The target is a DUF1667 domain-containing protein from Clostridia, and its sequence is: MQTTKVTCVICPVGCEIEVDHELVNGVETVKEVRNNKCPRGLKYASAEVVNPERVLTSTVRINGGEFARIPVKSEKPVPKSSLFECMKQIRQITVTSPVKMGDVIIPNVAGTGINIIATHNG
The binder is a minibinder of 89 residues, and its starting sequence is: MDDDQEYKEELVAAFFAQMLIANEDAVKENRKAVDQIYRKFFRLAQSSSKSAEEIMKELIKEAQKVLPGIDPDALAQFANQAMEQAEIS

The name DUF marks a domain of unknown function, so we looked only at the surface. Every structure here was predicted, and each verdict on binding was computed from how the predicted interface scored; nothing was measured.

The site on the target was built around two strands. One carried Thr57, Ser58 and Thr59, and the other carried Arg69, Pro71, Val72 and Lys73. Beside them lay a loop with Glu66, Phe67 and Ala68, and further loop residues: Met101, Thr119 and His120. In the starting design, the binder's first two helices did most of the work. Helix 1 faced the strands, while helix 2 reached across Pro71 and Phe67 to the loops. Each mutant below was compared with the working design, meaning the best one so far.

### Mutant 1: Tyr38 to Gly

The first change, in helix 2 of the binder, was predicted to be harmful, so the working design stayed as it was. Tyr38 had rested against the target's Pro71 and His120. Glycine has no side chain to put there, and the mutant's complex was not predicted with confidence. The likely reason is the loss of the large aromatic ring.

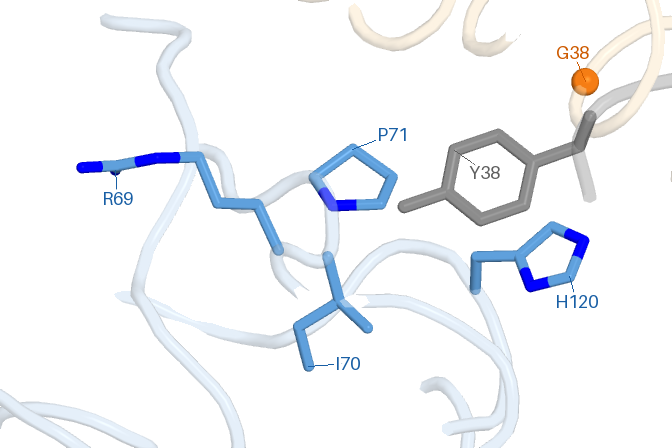
Close-up of Tyr38 to Gly, with the old side chain in gray, the new residue in orange, and the target's Arg69, Ile70, Pro71 and His120 in blue. In every panel, a dashed line is a polar contact in that particular model; only those that persist from model to model count as bonds in the text.

### Mutant 2: Tyr38 to Ala

Alanine at the same position was also disfavored by the calculation, and we did not keep it. Again the model gave no reliable placement to read contacts from. A single methyl group probably could not replace the ring that had covered the target's Pro71 and His120.

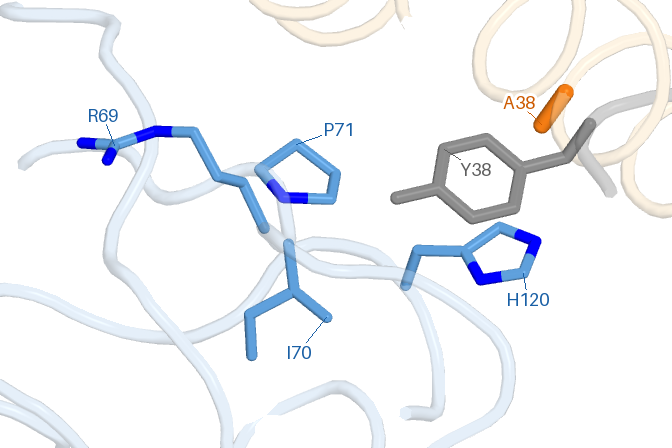
Close-up of Tyr38 to Ala, with the target's Arg69, Ile70, Pro71 and His120.

### Mutant 3: Ala13 to Arg

Predicted affinity fell with this change in helix 1, and the working design was left alone. Ala13 had sat directly against the target's Pro71. Arginine is long and charged, and the predicted complex lost its certainty. We inferred that there was little room for such a side chain where the helix came close to the strand.

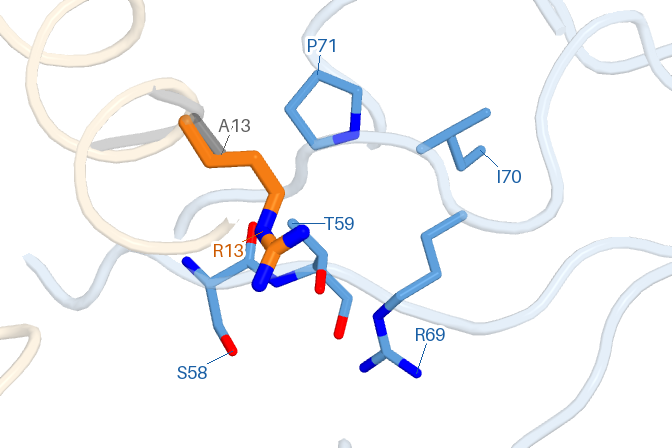
Close-up of Ala13 to Arg, with the mutant laid onto the earlier design's pose and the target's Ser58, Thr59, Arg69, Ile70 and Pro71 drawn.

### Mutant 4: Phe42 to Leu

The predicted effect was negative, so Phe42 stayed. This helix 2 residue had lain against three target residues: Thr59, Phe67 and Arg69. Leucine is still greasy, but it is smaller and has no ring. That may be why it did not serve here, although the mutant's uncertain pose left no new contacts to compare.

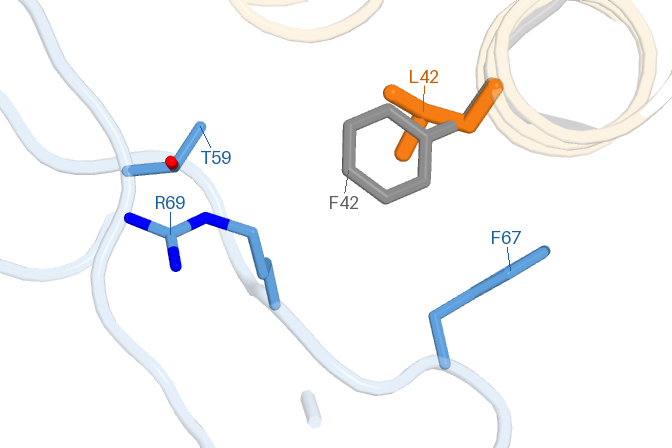
Close-up of Phe42 to Leu, with the mutant laid onto the earlier design's pose and the target's Thr59, Phe67 and Arg69 drawn.

### Mutant 5: Ala13 to Tyr

This second change at position 13 was predicted to be harmful too, and it was dropped. Tyrosine is bulky but uncharged, and the model was no surer of its complex than it had been with arginine. Since both large side chains failed where alanine had touched the target's Pro71, size looked like the shared problem.

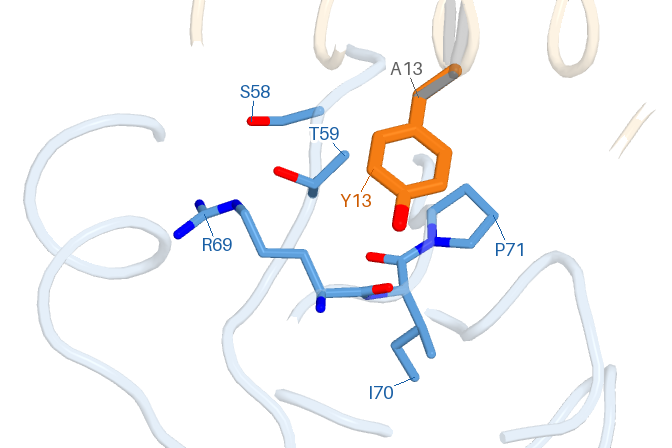
Close-up of Ala13 to Tyr, with the mutant laid onto the earlier design's pose and the target's Ser58, Thr59, Arg69, Ile70 and Pro71 drawn.

### Mutant 6: Gln85 to Met

Here the change was predicted to be harmless, neither better nor worse, and the working design kept its glutamine. Gln85, in helix 4, had only loose contact with the target's Val55, Leu56 and Thr57. Methionine settled more firmly against Arg54 and Leu56. The added contact did not show up as a gain, and the contacts alone do not say why.

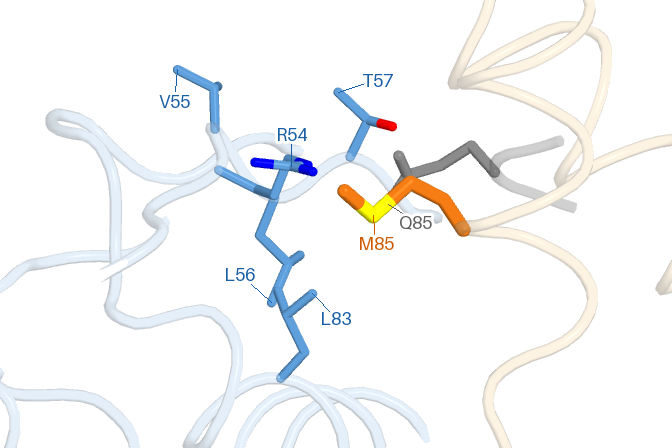
Close-up of Gln85 to Met, with the target's Arg54, Val55, Leu56, Thr57 and Leu83.

### Mutant 7: Asp35 to Glu

Even this conservative change was disfavored by the calculation, and Asp35 was retained. In helix 2, Asp35 had made a hydrogen bond to the target's His120 and lain against it. Glutamate carries the same charge on a longer side chain, so length is the probable culprit. The mutant's pose was too uncertain to show what became of the bond.

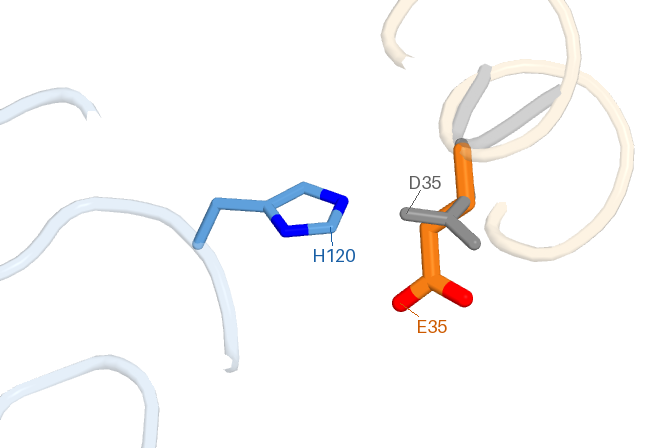
Close-up of Asp35 to Glu, with the mutant laid onto the earlier design's pose and the target's His120 drawn.

### Mutant 8: Tyr38 to Glu

Back at position 38, predicted affinity fell once more, and the change was not carried forward. Glutamate replaced an aromatic ring with a flexible, negatively charged chain. That seems a poor exchange beside the target's Pro71, which offers no charge to pair with. As before, the model did not settle on a dependable complex.

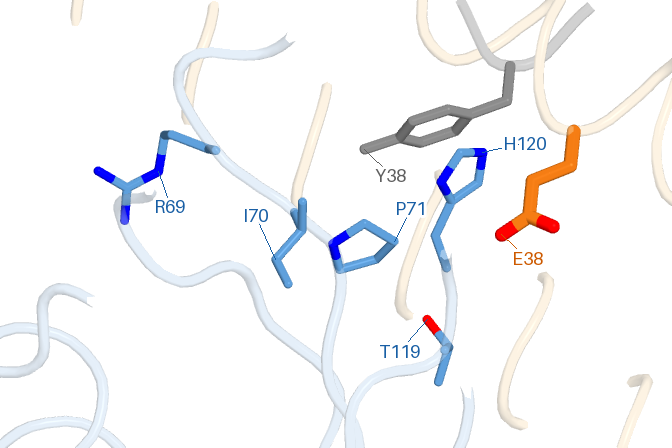
Close-up of Tyr38 to Glu, with the target's Arg69, Ile70, Pro71, Thr119 and His120.

### Mutant 9: Ile88 to Val

The calculation was indifferent to this change near the end of helix 4, and the working design did not move. Ile88 had made only slight contact with the target's Leu83, and valine, a little smaller, made no lasting contact at all. With so little at stake to begin with, a neutral result was unsurprising.

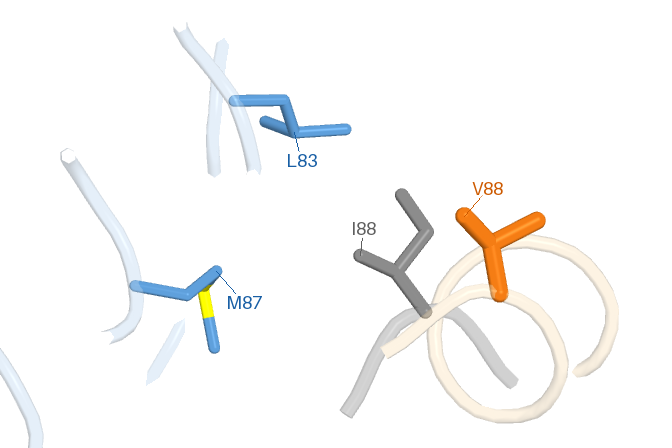
Close-up of Ile88 to Val, with the target's Leu83 and Met87.

### Mutant 10: Glu10 to Ala

This one was predicted to be harmless, though it was not adopted. That deserves a pause, because Glu10 in helix 1 had hydrogen-bonded to the target's Ser58 and Thr59 and lain against both. Alanine kept no steady contact with the target. Perhaps those bonds were worth little overall, since a charged side chain must give up water to make them.

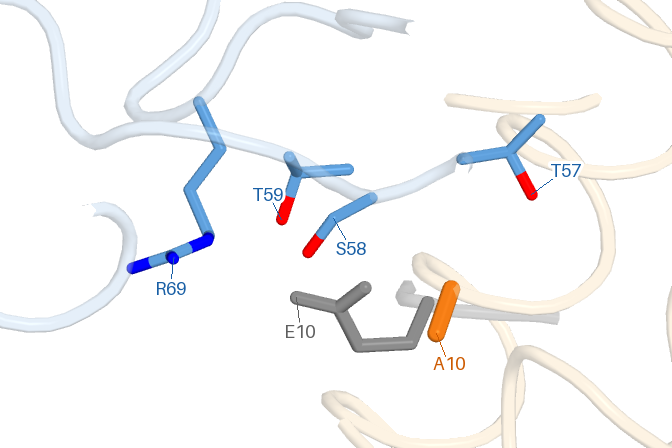
Close-up of Glu10 to Ala, with the target's Thr57, Ser58, Thr59 and Arg69.

### Mutant 11: Glu9 to Lys

One residue earlier, the predicted effect was negative, and Glu9 remained. It had only skimmed the target's Thr59 and Arg69. Lysine reversed the charge, placing a positive group near the positive Arg69. Repulsion is a reasonable inference, but the mutant's pose was not firm enough to confirm it.

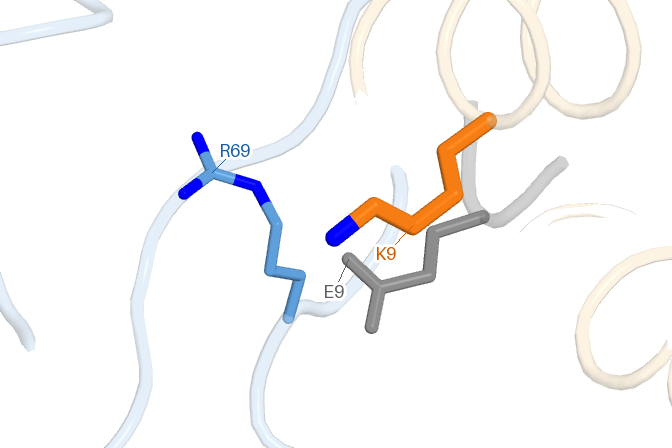
Close-up of Glu9 to Lys, with the target's Arg69.

### Mutant 12: Ala17 to Gln

Predicted affinity fell here as well, so helix 1 kept its alanine. Ala17 had nestled against the target's Thr57. Glutamine is longer and polar, and the model lost confidence in the complex. As at position 13, the side chain was probably too large for a close approach between helix and strand.

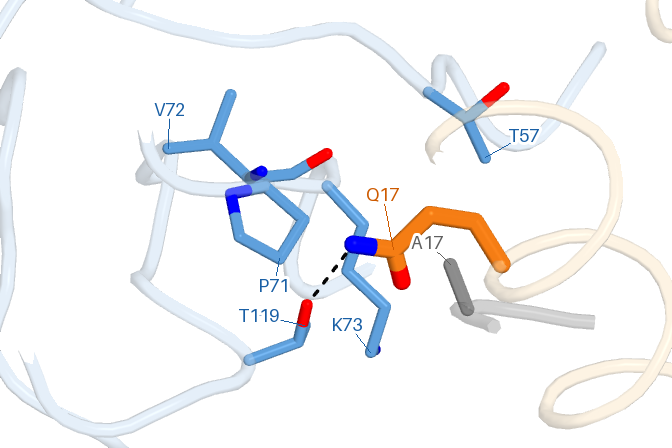
Close-up of Ala17 to Gln, with the target's Thr57, Pro71, Val72, Lys73 and Thr119.

### Mutant 13: Arg39 to Met

Swapping this helix 2 arginine was predicted to be harmful, and the working design held on to it. Arg39 had formed a salt bridge with the target's Glu66 and rested against His120. Methionine has reach but no charge, so it could not answer Glu66. That loss fits the result, though no trustworthy pose emerged.

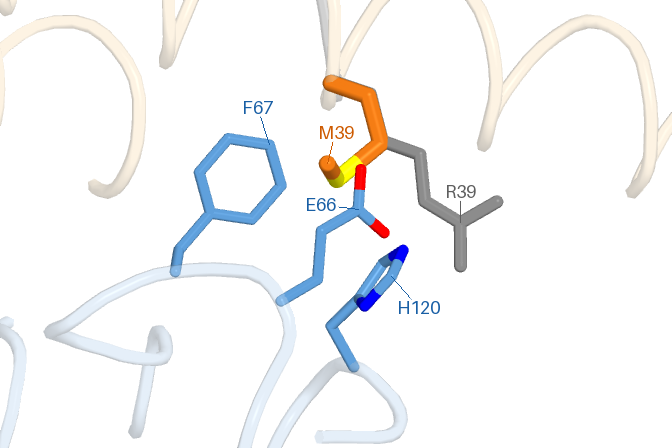
Close-up of Arg39 to Met, with the mutant laid onto the earlier design's pose and the target's Glu66, Phe67 and His120 drawn.

### Mutant 14: Tyr38 to Phe

This change at position 38 was favored by the calculation and became part of the working design. Phenylalanine lay against the same two target residues as tyrosine had, Pro71 and His120. Only the hydroxyl was gone, and it had made no recorded hydrogen bond to the target. We inferred that the ring mattered here and the polar group did not.

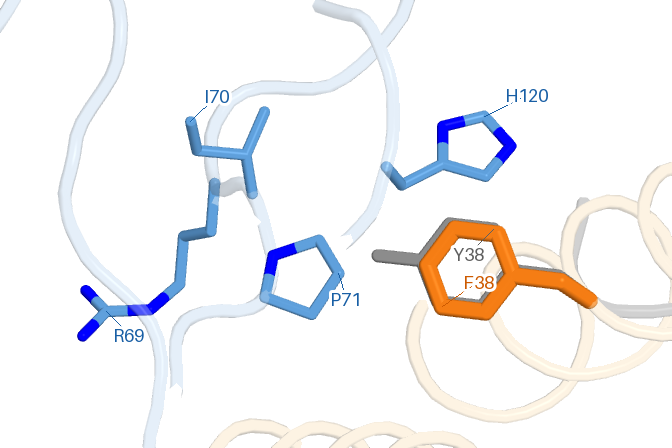
Close-up of Tyr38 to Phe, with the target's Arg69, Ile70, Pro71 and His120.

### Mutant 15: Ala14 to Leu

Predicted affinity rose by a large margin, and Leu14 was carried forward. In helix 1, Ala14 had brushed the target's Thr57; leucine settled against Ser58 and Thr59. The whole pose also shifted. Ala13 gained contact with Thr59, and Ala17 with Pro71. Glu10 moved onto Arg69, giving up its contact with Ser58 and its hydrogen bonds to Ser58 and the backbone of Thr59. The larger greasy side chain probably helped both directly and by reseating the helix.

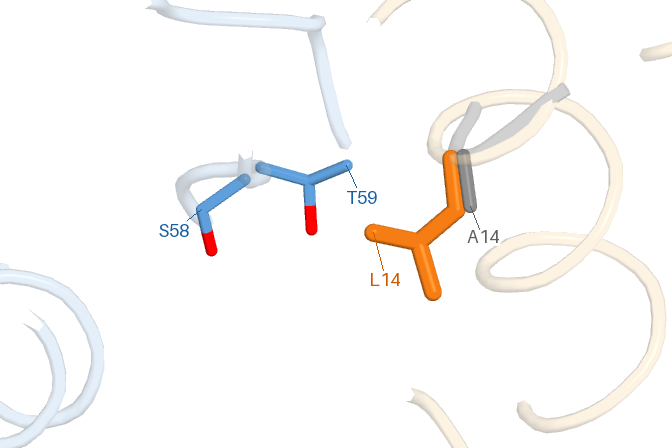
Close-up of Ala14 to Leu, with the old binder laid onto the new pose and the target's Ser58 and Thr59 drawn.

### Mutant 16: Arg31 to Tyr

The predicted effect was strongly negative, and Arg31 was kept. From helix 2, its side chain had hydrogen-bonded to the backbone of the target's Thr119 and lain against Met101. Tyrosine brought a rigid ring in place of a long, flexible, charged chain, and apparently could not fill both roles. No clear binding pose was predicted.

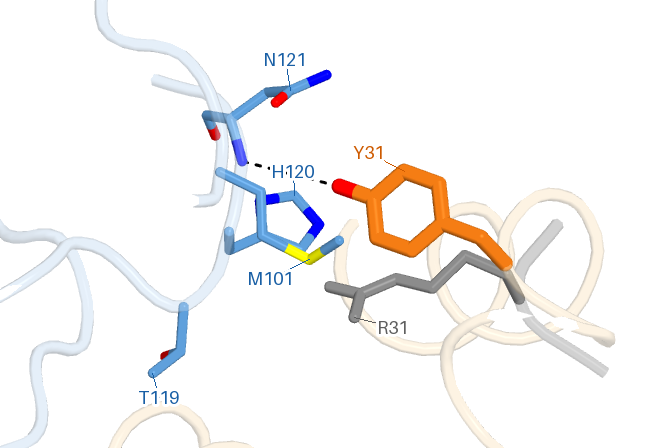
Close-up of Arg31 to Tyr, with the target's Met101, Thr119, His120 and Asn121.

### Mutant 17: Ile21 to Ala

This change was predicted to be helpful, and it joined the working design. Yet the contacts pointed the other way: Ile21, in helix 1, had rested against the target's Val55, Thr57 and Lys73, while alanine only grazed Thr57 and Lys73. Lost contact does not explain a gain. Relief of crowding by the smaller side chain is possible, but it remains a guess.

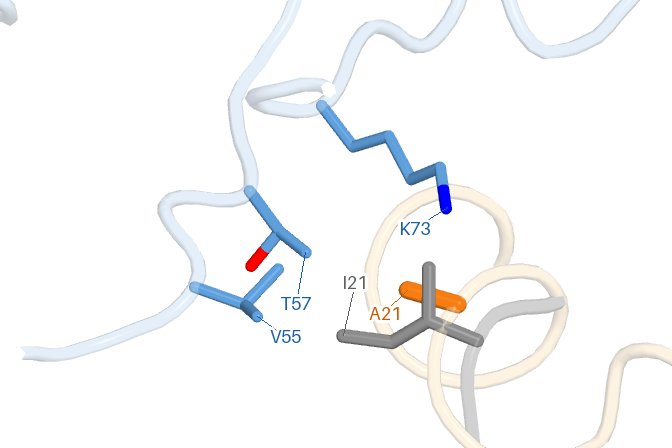
Close-up of Ile21 to Ala, with the target's Val55, Thr57 and Lys73.

### Mutant 18: Glu10 to His

Position 10 came up again, and the calculation saw no real difference, so Glu10 stayed. In the shifted pose, glutamate had lain against the target's Arg69. Histidine kept that contact, added Thr59, and hydrogen-bonded to it. As with alanine earlier, changing the contacts here hardly mattered to the prediction.

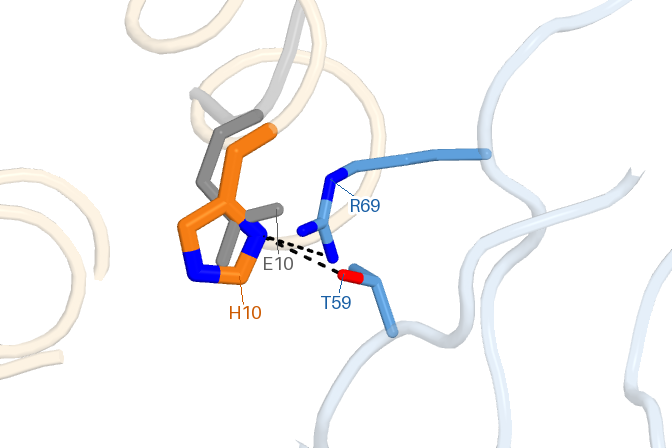
Close-up of Glu10 to His, with the target's Thr59 and Arg69.

### The design we ended with

The best design carried three changes, Tyr38 to Phe, Ala14 to Leu and Ile21 to Ala, and was predicted to bind far better than the start. Its sequence is: MDDDQEYKEELVALFFAQMLAANEDAVKENRKAVDQIFRKFFRLAQSSSKSAEEIMKELIKEAQKVLPGIDPDALAQFANQAMEQAEIS

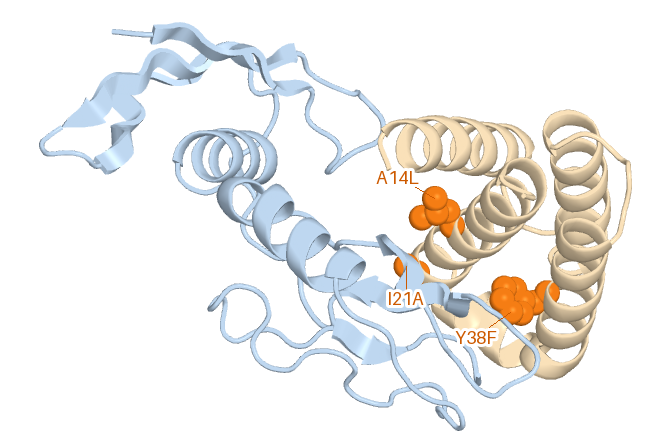
The whole final complex, with the target in pale blue, the binder in pale orange, and Leu14, Ala21 and Phe38 as orange spheres.

### What this target wants

The predictions favored a helix 1 that lay close to the strands. Positions 13 and 17 wanted alanine, and larger side chains there were disfavored, although they were tried only before the pose shifted. Position 14 wanted leucine against Ser58 and Thr59. Position 21 did better with alanine than isoleucine, for reasons the contacts left open.

Helix 2 needed aromatic rings at two places: phenylalanine at 38, against Pro71 and His120, and at 42, near Phe67 and Arg69. It also needed particular polar partners. Arg39 answered Glu66, Asp35 bonded to His120 and did not tolerate even glutamate, and Arg31 held the backbone of Thr119.

Positions 10, 85 and 88 were forgiving of the changes tried. What the predictions advised against was bulk at 13 and 17, loss of the ring at 38, and a lysine at 9, close to the target's own Arg69.